Sequence edits at the interface of a minibinder and a DUF1653 domain-containing protein

The target is a DUF1653 domain-containing protein, with the sequence: MQQLQIGRVYRHFKGDYYLVEALAKDSESGEPCVIYRKLYGDGGLWVRPLAMFLSKVDREKYPDAEQEYRFALQDIPSAAGHE

The starting design is a helical minibinder of 63 residues: ENEVLFLAKALGMSLRQYRRYLEAQFENLKDWLKSISPKLFENYERHHKKRMRQAEAAIAAAQ

Folding the sequences together gives this model.
Amino acid sequence: MQQLQIGRVYRHFKGDYYLVEALAKDSESGEPCVIYRKLYGDGGLWVRPLAMFLSKVDREKYPDAEQEYRFALQDIPSAAGHE
Amino acid sequence: ENEVLFLAKALGMSLRQYRRYLEAQFENLKDWLKSISPKLFENYERHHKKRMRQAEAAIAAAQ
């Protein structure tokens, strides 16, 4: 199971990019939820259960998807890295 | 609209810590976003500036 990395950018398998802003707990179930931001459009926030955020693409529905997970962590050089 | 207050609390940060976090986030992401596309960067930059103004307004309101 991959671990969520807060403050990092993920690519949705359909091509859009999202920034993970925080984790929060569902007040009724106690389940952890990911709070993430669209890096397009109005830049609004979305909420999704952590397990669903980390889940794999449904290959029956999307057999040609280019990535295994619905959200793929993007490897971004840190600001402290100068090459 | 008050998402700044929500996110700062969710991250366990003061408003001033959150403002600094946003500044660091911008520096970490800007060059990569530009490399993906100028449109992606322009969208992010616009919303980043809005969030910075909201954070500064929230800090001022707490004075």
């Amino acid at each position: 199971m991959q671990q969520l990395q807060i403050g990092r950018v993920y690519r949705h398998f359909k091509g859009d990019y999202y920034l993970v802003e925080a984790l929060a707990k569902d007040s009724e179930s106690g389940e952890p939820c990911v709070i993430y931001r669209k890096l397009y459009g109005d830049g609004g926030l979305w909420v999704r259960p952590l397990a669903m955020f980390l889940s794999k693409v449904d290959r029956e529905k999307y057999p040609d998807a280019e990535q295994e997970y619905r959200f793929a962590l993007q490897d971004i050089p840190s600001a402290a890295g100068h090459e | 609209e008050n998402e700044v207050l929500f996110l700062a609390k969710a991250l366990g940060m003061s408003l001033r810590q959150y403002r600094r976090y946003l500044e660091a986030q911008f520096e970490n992401l800007k060059d990569w976003l530009k490399s993906i596309s100028p449109k992606l960067f322009e969208n992010y930059e616009r919303h980043h500036k809005k969030r910075m103004r909201q954070a500064e307004a929230a800090i001022a309101a707490a004075q």

The site spans the target's strands and adjoining loops. Near the binder's N terminus, Glu3 forms a salt bridge with target Arg37, while Phe6, Leu7 and Leu11 of helix 1 meet target Ile35, Glu21 and Ala22, respectively. Leu29, Trp32 and Ile36 of binder helix 2 cover a largely hydrophobic patch around target Val9, Tyr17 and Ile76. Helix 3 follows the target loop from Leu39 to Gly43, using binder Leu40, Asn43 and His47. All structures and effects described here come from computation rather than experiment.

Round 1 combines F6S and L40F and is predicted to be deleterious relative to the starting design. Serine gives up the contact of binder Phe6 with target Ile35. Binder Phe40 lies against target Tyr40 instead of Tyr17 and Leu39, and binder Asn43 loses its contact with that same Tyr40. Lost hydrophobic packing at either position could be responsible. The starting design remains the current lead.

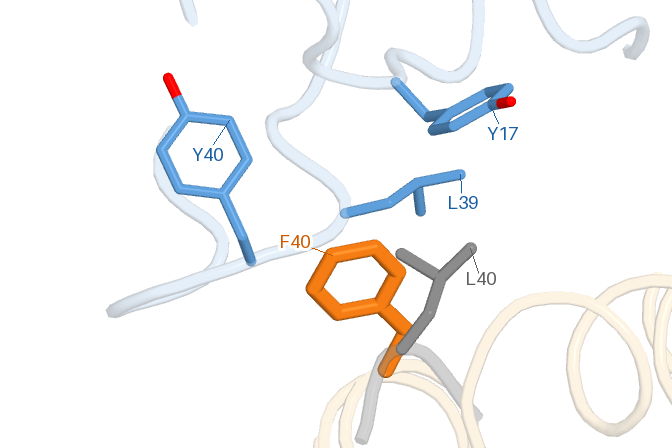
L40F is shown with target Tyr17, Leu39 and Tyr40, with the old side chain in gray, the new one in orange and target residues in blue. These views use one predicted model apiece and draw its polar contacts as dashes; the text follows the consensus of the predictions, so the two can differ.

In round 2, Q25V with L40R is predicted to be deleterious. Binder Val25 meets target Leu19 and Leu39, where glutamine only grazes the surface, and binder Arg40 trades leucine's packing for a hydrogen bond to target Tyr17 and a salt bridge with Glu66, close to the like-charged Arg11. The binder shifts: its Tyr18 and Tyr21 gain contacts, but its Glu3, Phe6 and Leu29 release target Arg37, Ile35 and Val9. These losses may outweigh the gains, and neither edit is kept.

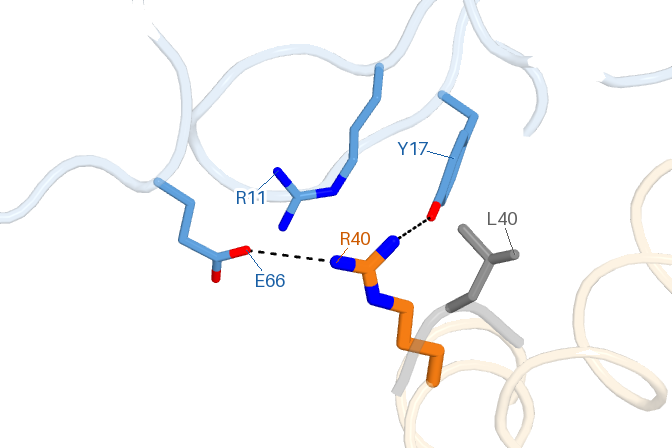
L40R is shown with target Arg11, Tyr17 and Glu66, with the old binder laid onto the new pose.

The pair Q25H and E27M, in round 3, is predicted to be strongly deleterious. In the current lead, binder Gln25 lightly brushes target Leu19 and Glu21, and binder Glu27 has no consistent partner. The variant cannot be placed reliably on the target and is dropped. Such sparse original contacts do not explain so large an effect.

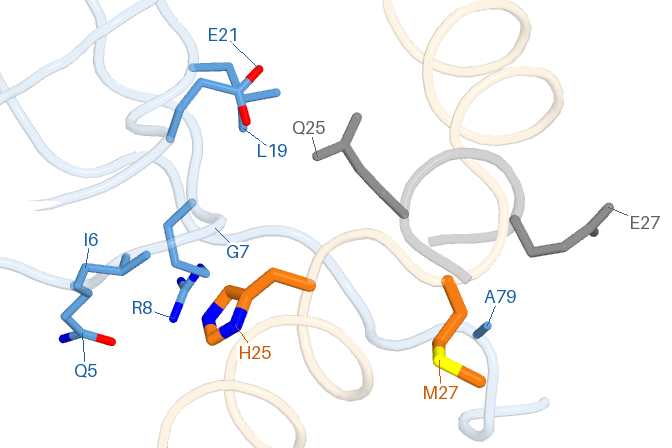
Q25H and E27M are laid onto the earlier pose, with target residues including Gly7, Leu19 and Glu21.

Round 4 introduces L33F and R46K, a combination predicted to be neutral. The larger binder Phe33 reaches target Leu39, which leucine hardly meets. However, binder Lys46 lacks arginine's marginal contact with target Gly41, and binder Leu40 comes away from target Tyr17. Gain and loss may cancel, and the current lead stands.

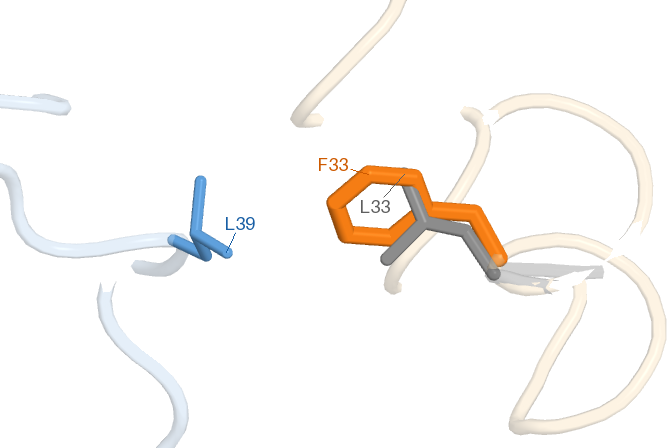
L33F is shown beside target Leu39.

For round 5, the effect of L7E with L11Y is predicted to be strongly deleterious. The binder's original leucines rest against target Glu21 and Ala22, and no dependable complex emerges for the variant. A carboxylate next to target Glu21 is plausibly repelled, although the bulkier tyrosine may also contribute. Both edits are discarded.

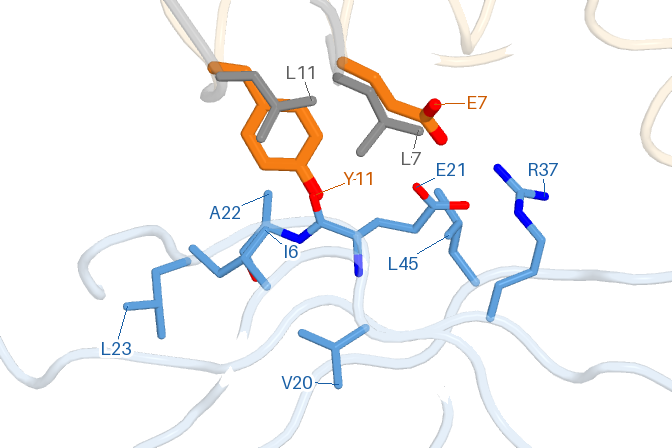
L7E and L11Y are laid onto the earlier pose near target Glu21, Ala22, Leu23 and Arg37.

Round 6, with M13L and H47N, is predicted to be neutral. Binder position 13 has no lasting target contact with either side chain. Binder His47 hydrogen bonds to the backbone of target Gly41 and Asp42, whereas asparagine only skims target Arg37 and Gly43. Those bonds appear dispensable, or are offset by new packing of binder Asn43 against target Leu39. The edits are not retained.

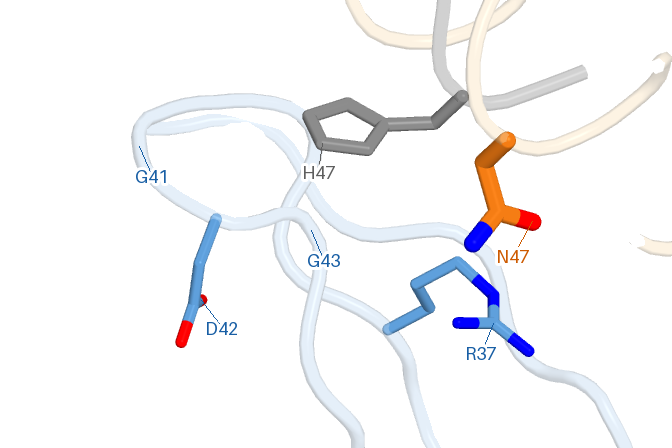
H47N is shown with target Arg37, Gly41, Asp42 and Gly43.

Combining L7M and L33Y in round 7 is predicted to be strongly deleterious. Binder Leu7 originally contacts target Glu21, and binder Leu33 sits at the edge of target Leu39. The variant has no well-defined placement and is set aside. Since phenylalanine at position 33 is tolerated in round 4, the tyrosine hydroxyl or the loss of leucine's branched shape at position 7 may be the cause.

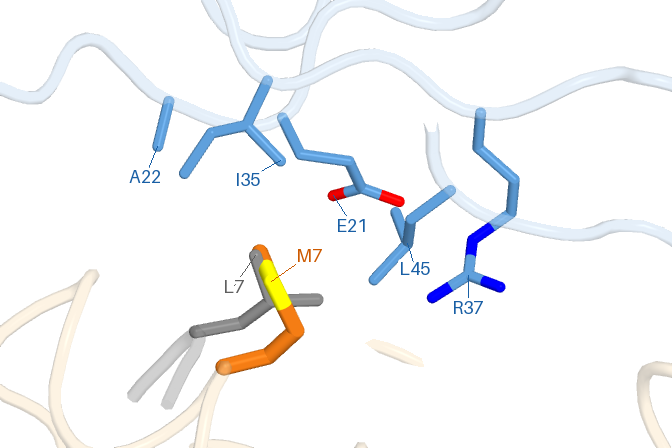
L7M is shown among target Glu21, Ala22, Ile35, Arg37 and Leu45.

In round 8, E3Q with N28W is predicted to be neutral. Binder Gln3 stays against target Leu45 and replaces the salt bridge to target Arg37 with a hydrogen bond. Binder Trp28 lies on target Arg8 and Ile76, where asparagine only grazes Ile76. The added aromatic surface brings no net advantage in this pairing, and the current lead is unchanged.

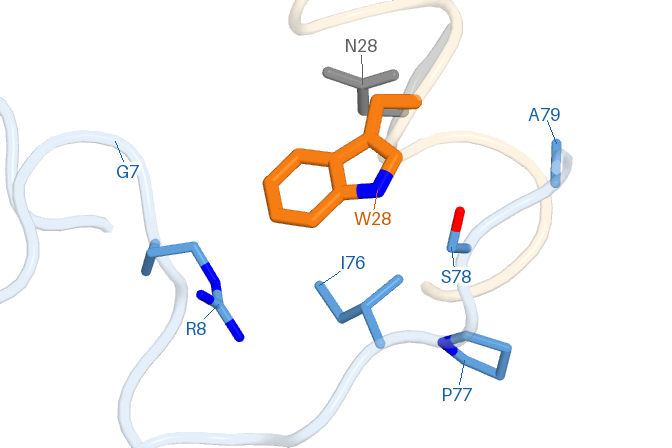
N28W is shown with target residues including Arg8, Ile76 and Pro77.

Round 9 pairs L7E with A10Q and is predicted to be strongly deleterious. Binder Ala10 originally lies just within reach of target Ala22 and Leu23, where glutamine might be crowded, and binder Glu7 would again face target Glu21. The variant gives no reliable complex and is rejected. Together with round 5, this casts suspicion on L7E without isolating it.

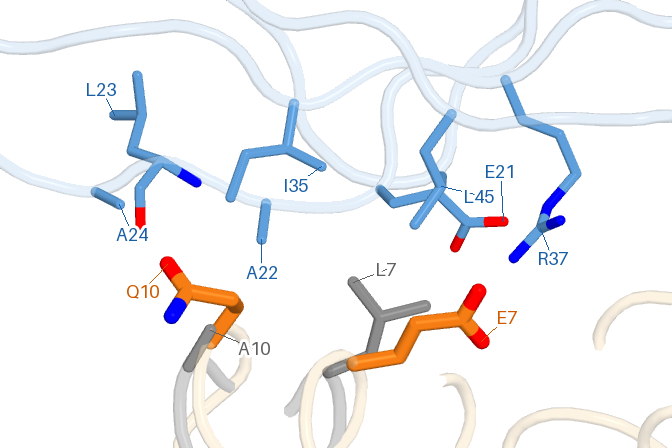
L7E and A10Q are laid onto the earlier pose near target Glu21, Ala22 and Leu23.

The result of L40M and N43Y in round 10 is predicted to be neutral. Binder Met40 preserves leucine's contacts with target Tyr17 and Leu39. Binder Tyr43 spreads over target Leu39, Tyr40 and Gly41 but lacks asparagine's hydrogen bond to the Gly41 backbone. A flexible, nonpolar methionine seems to substitute for leucine more readily than phenylalanine or arginine. Neither edit is carried forward.

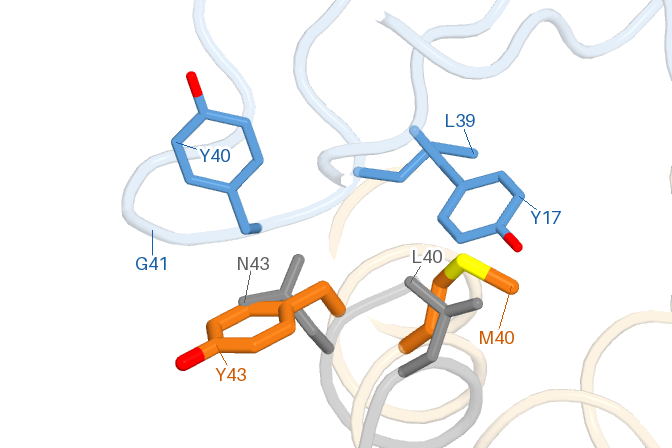
L40M and N43Y are shown with target Tyr17, Leu39, Tyr40 and Gly41.

Round 11 brings E3G and I36N, and the pair is predicted to be neutral. Glycine removes the contacts of binder Glu3 with target Arg37 and Leu45, and binder Asn36 retains little of isoleucine's packing against target Tyr17. New contacts may compensate, as binder Trp32 reaches target Asp75 and binder Asn43 and Tyr44 reach target Leu39. The current lead stays in place.

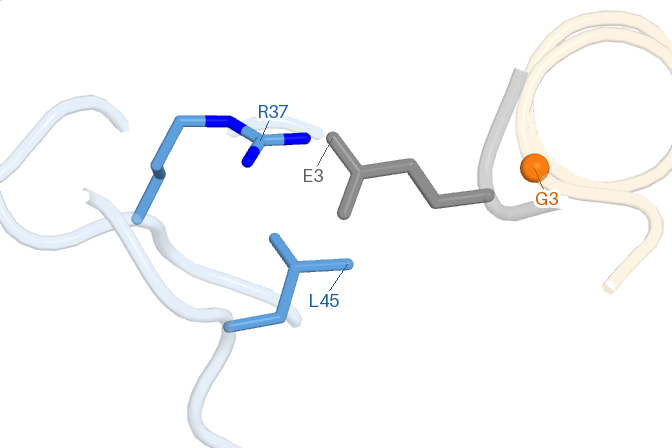
E3G is shown with target Arg37 and Leu45.

In round 12, L29E with R46N is predicted to be strongly deleterious. Binder Leu29 normally sits on target Val9 and Ile76, while binder Arg46 makes only glancing contact with target Gly41. The variant's position on the target is uncertain, and it is dropped. The cost of burying a charge against hydrophobic side chains makes L29E the likelier cause.

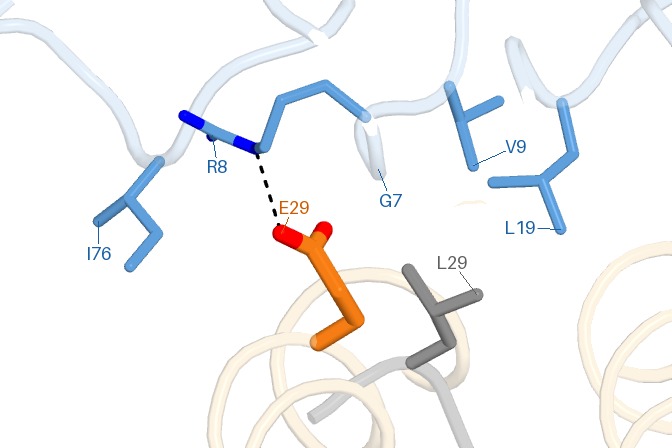
L29E is shown with target residues including Val9, Leu19 and Ile76.

Introducing H47E and R51D in round 13 is predicted to be neutral. Both new carboxylates form salt bridges with target Arg37, which previously faces the like-charged binder Arg51. However, histidine's backbone hydrogen bonds disappear, binder Asp51 lies near target Glu21, and binder Lys50 approaches target Arg37. These losses and repulsions may balance the gains, which include a hydrogen bond from binder Arg46 to target Gly41. The pair is not adopted.

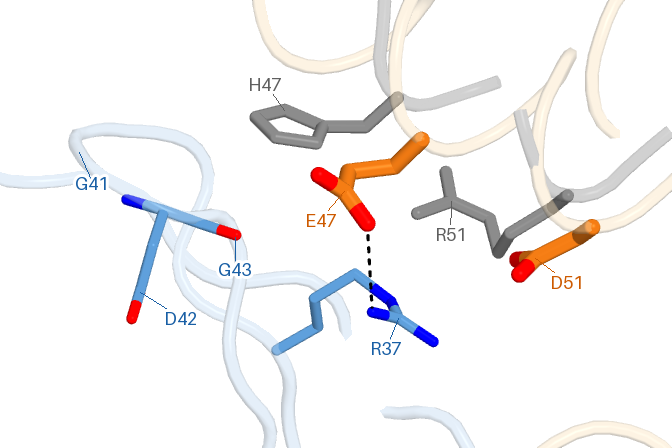
H47E and R51D are shown with target Arg37, Gly41, Asp42 and Gly43.

Round 14, combining L7R and R51E, is predicted to be strongly deleterious. Binder Leu7 and Arg51 adjoin target Glu21 and Arg37, respectively, so both new charges look complementary, yet no trustworthy placement results and the edits are discarded. An acid at position 51 is tolerated in round 13, which points toward the loss of binder Leu7, perhaps because its shape matters more than charge pairing.

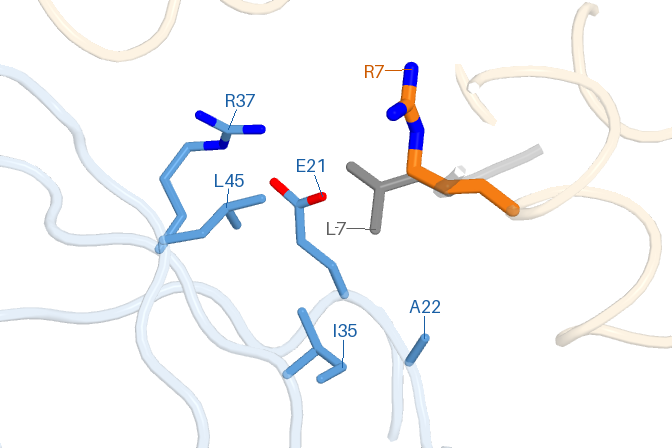
L7R is shown among target Glu21, Ala22, Ile35, Arg37 and Leu45.

In round 15, E3F with H47I is predicted to be beneficial. Binder Phe3 gives up the salt bridge to target Arg37 but keeps contact with Leu45. Binder Ile47 exchanges histidine's hydrogen bonds for packing against target Leu39, while still meeting Gly43. Binder Asn43 now contacts target Leu39 and hydrogen bonds to its backbone, and binder Arg46 bonds to the backbone of target Gly41. Nonpolar side chains plausibly suit the target's leucines while neighbours satisfy the loop backbone, though neither edit can be credited alone. This variant becomes the current lead.

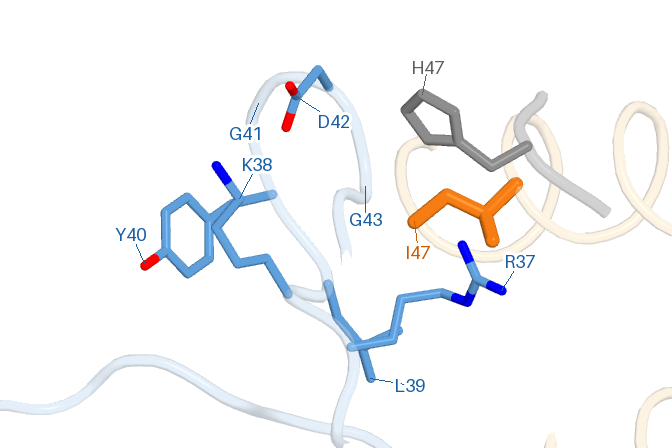
H47I is shown with the target segment from Arg37 to Gly43.

Round 16 adds Q25E and I36V to that lead and is predicted to be beneficial. Binder Gln25 by now rests against target Leu19, and glutamate does the same. The smaller binder Val36 keeps isoleucine's contact with target Tyr17. Because the partners are unchanged, the contacts do not explain the gain. Both edits are kept.

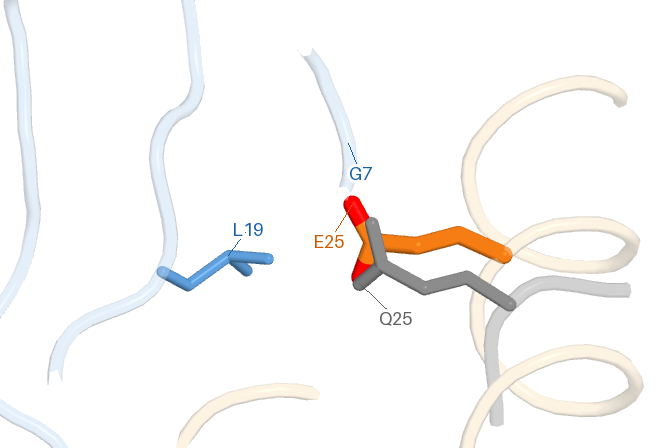
Q25E is shown with target Gly7 and Leu19.

The best design overall carries E3F, Q25E, I36V and H47I, has a confidently modelled interface, and is predicted to be far better than the start: ENFVLFLAKALGMSLRQYRRYLEAEFENLKDWLKSVSPKLFENYERIHKKRMRQAEAAIAAAQ

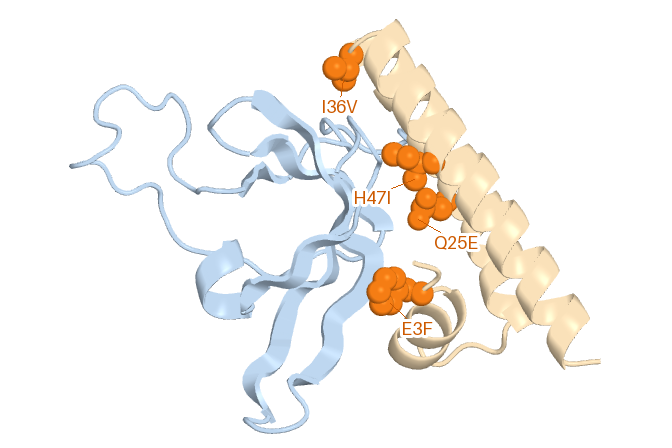
The whole final complex is shown with the target in pale blue, the binder in pale orange and the side chains that differ from the start as orange spheres.

The predictions favor a binder that covers this target with mainly hydrophobic side chains. Aromatic residues at binder positions 3 and 6 meet target Leu45 and Ile35, binder Leu29 and Trp32 cover target Val9, and binder Trp32 and Val36 lie on target Tyr17. Binder position 40 suits leucine or methionine spanning target Tyr17 and Leu39. Along the target loop, the favored arrangement is a nonpolar binder Ile47 with hydrogen bond donors at positions 43 and 46 facing the backbone. Glutamate at binder position 25, against target Leu19, is favored together with Val36, and binder Arg51 pairs with target Glu21 in the final model.

The predictions disfavor charge at binder position 29, phenylalanine or arginine at 40, serine at 6, and valine or histidine at 25, although each inference rests on paired edits. They also favor keeping binder Leu7: it has no prominent contact in the final model, but every variant that replaces it is predicted to be strongly deleterious. Adding salt bridges to target Arg37 brings no predicted advantage in these variants.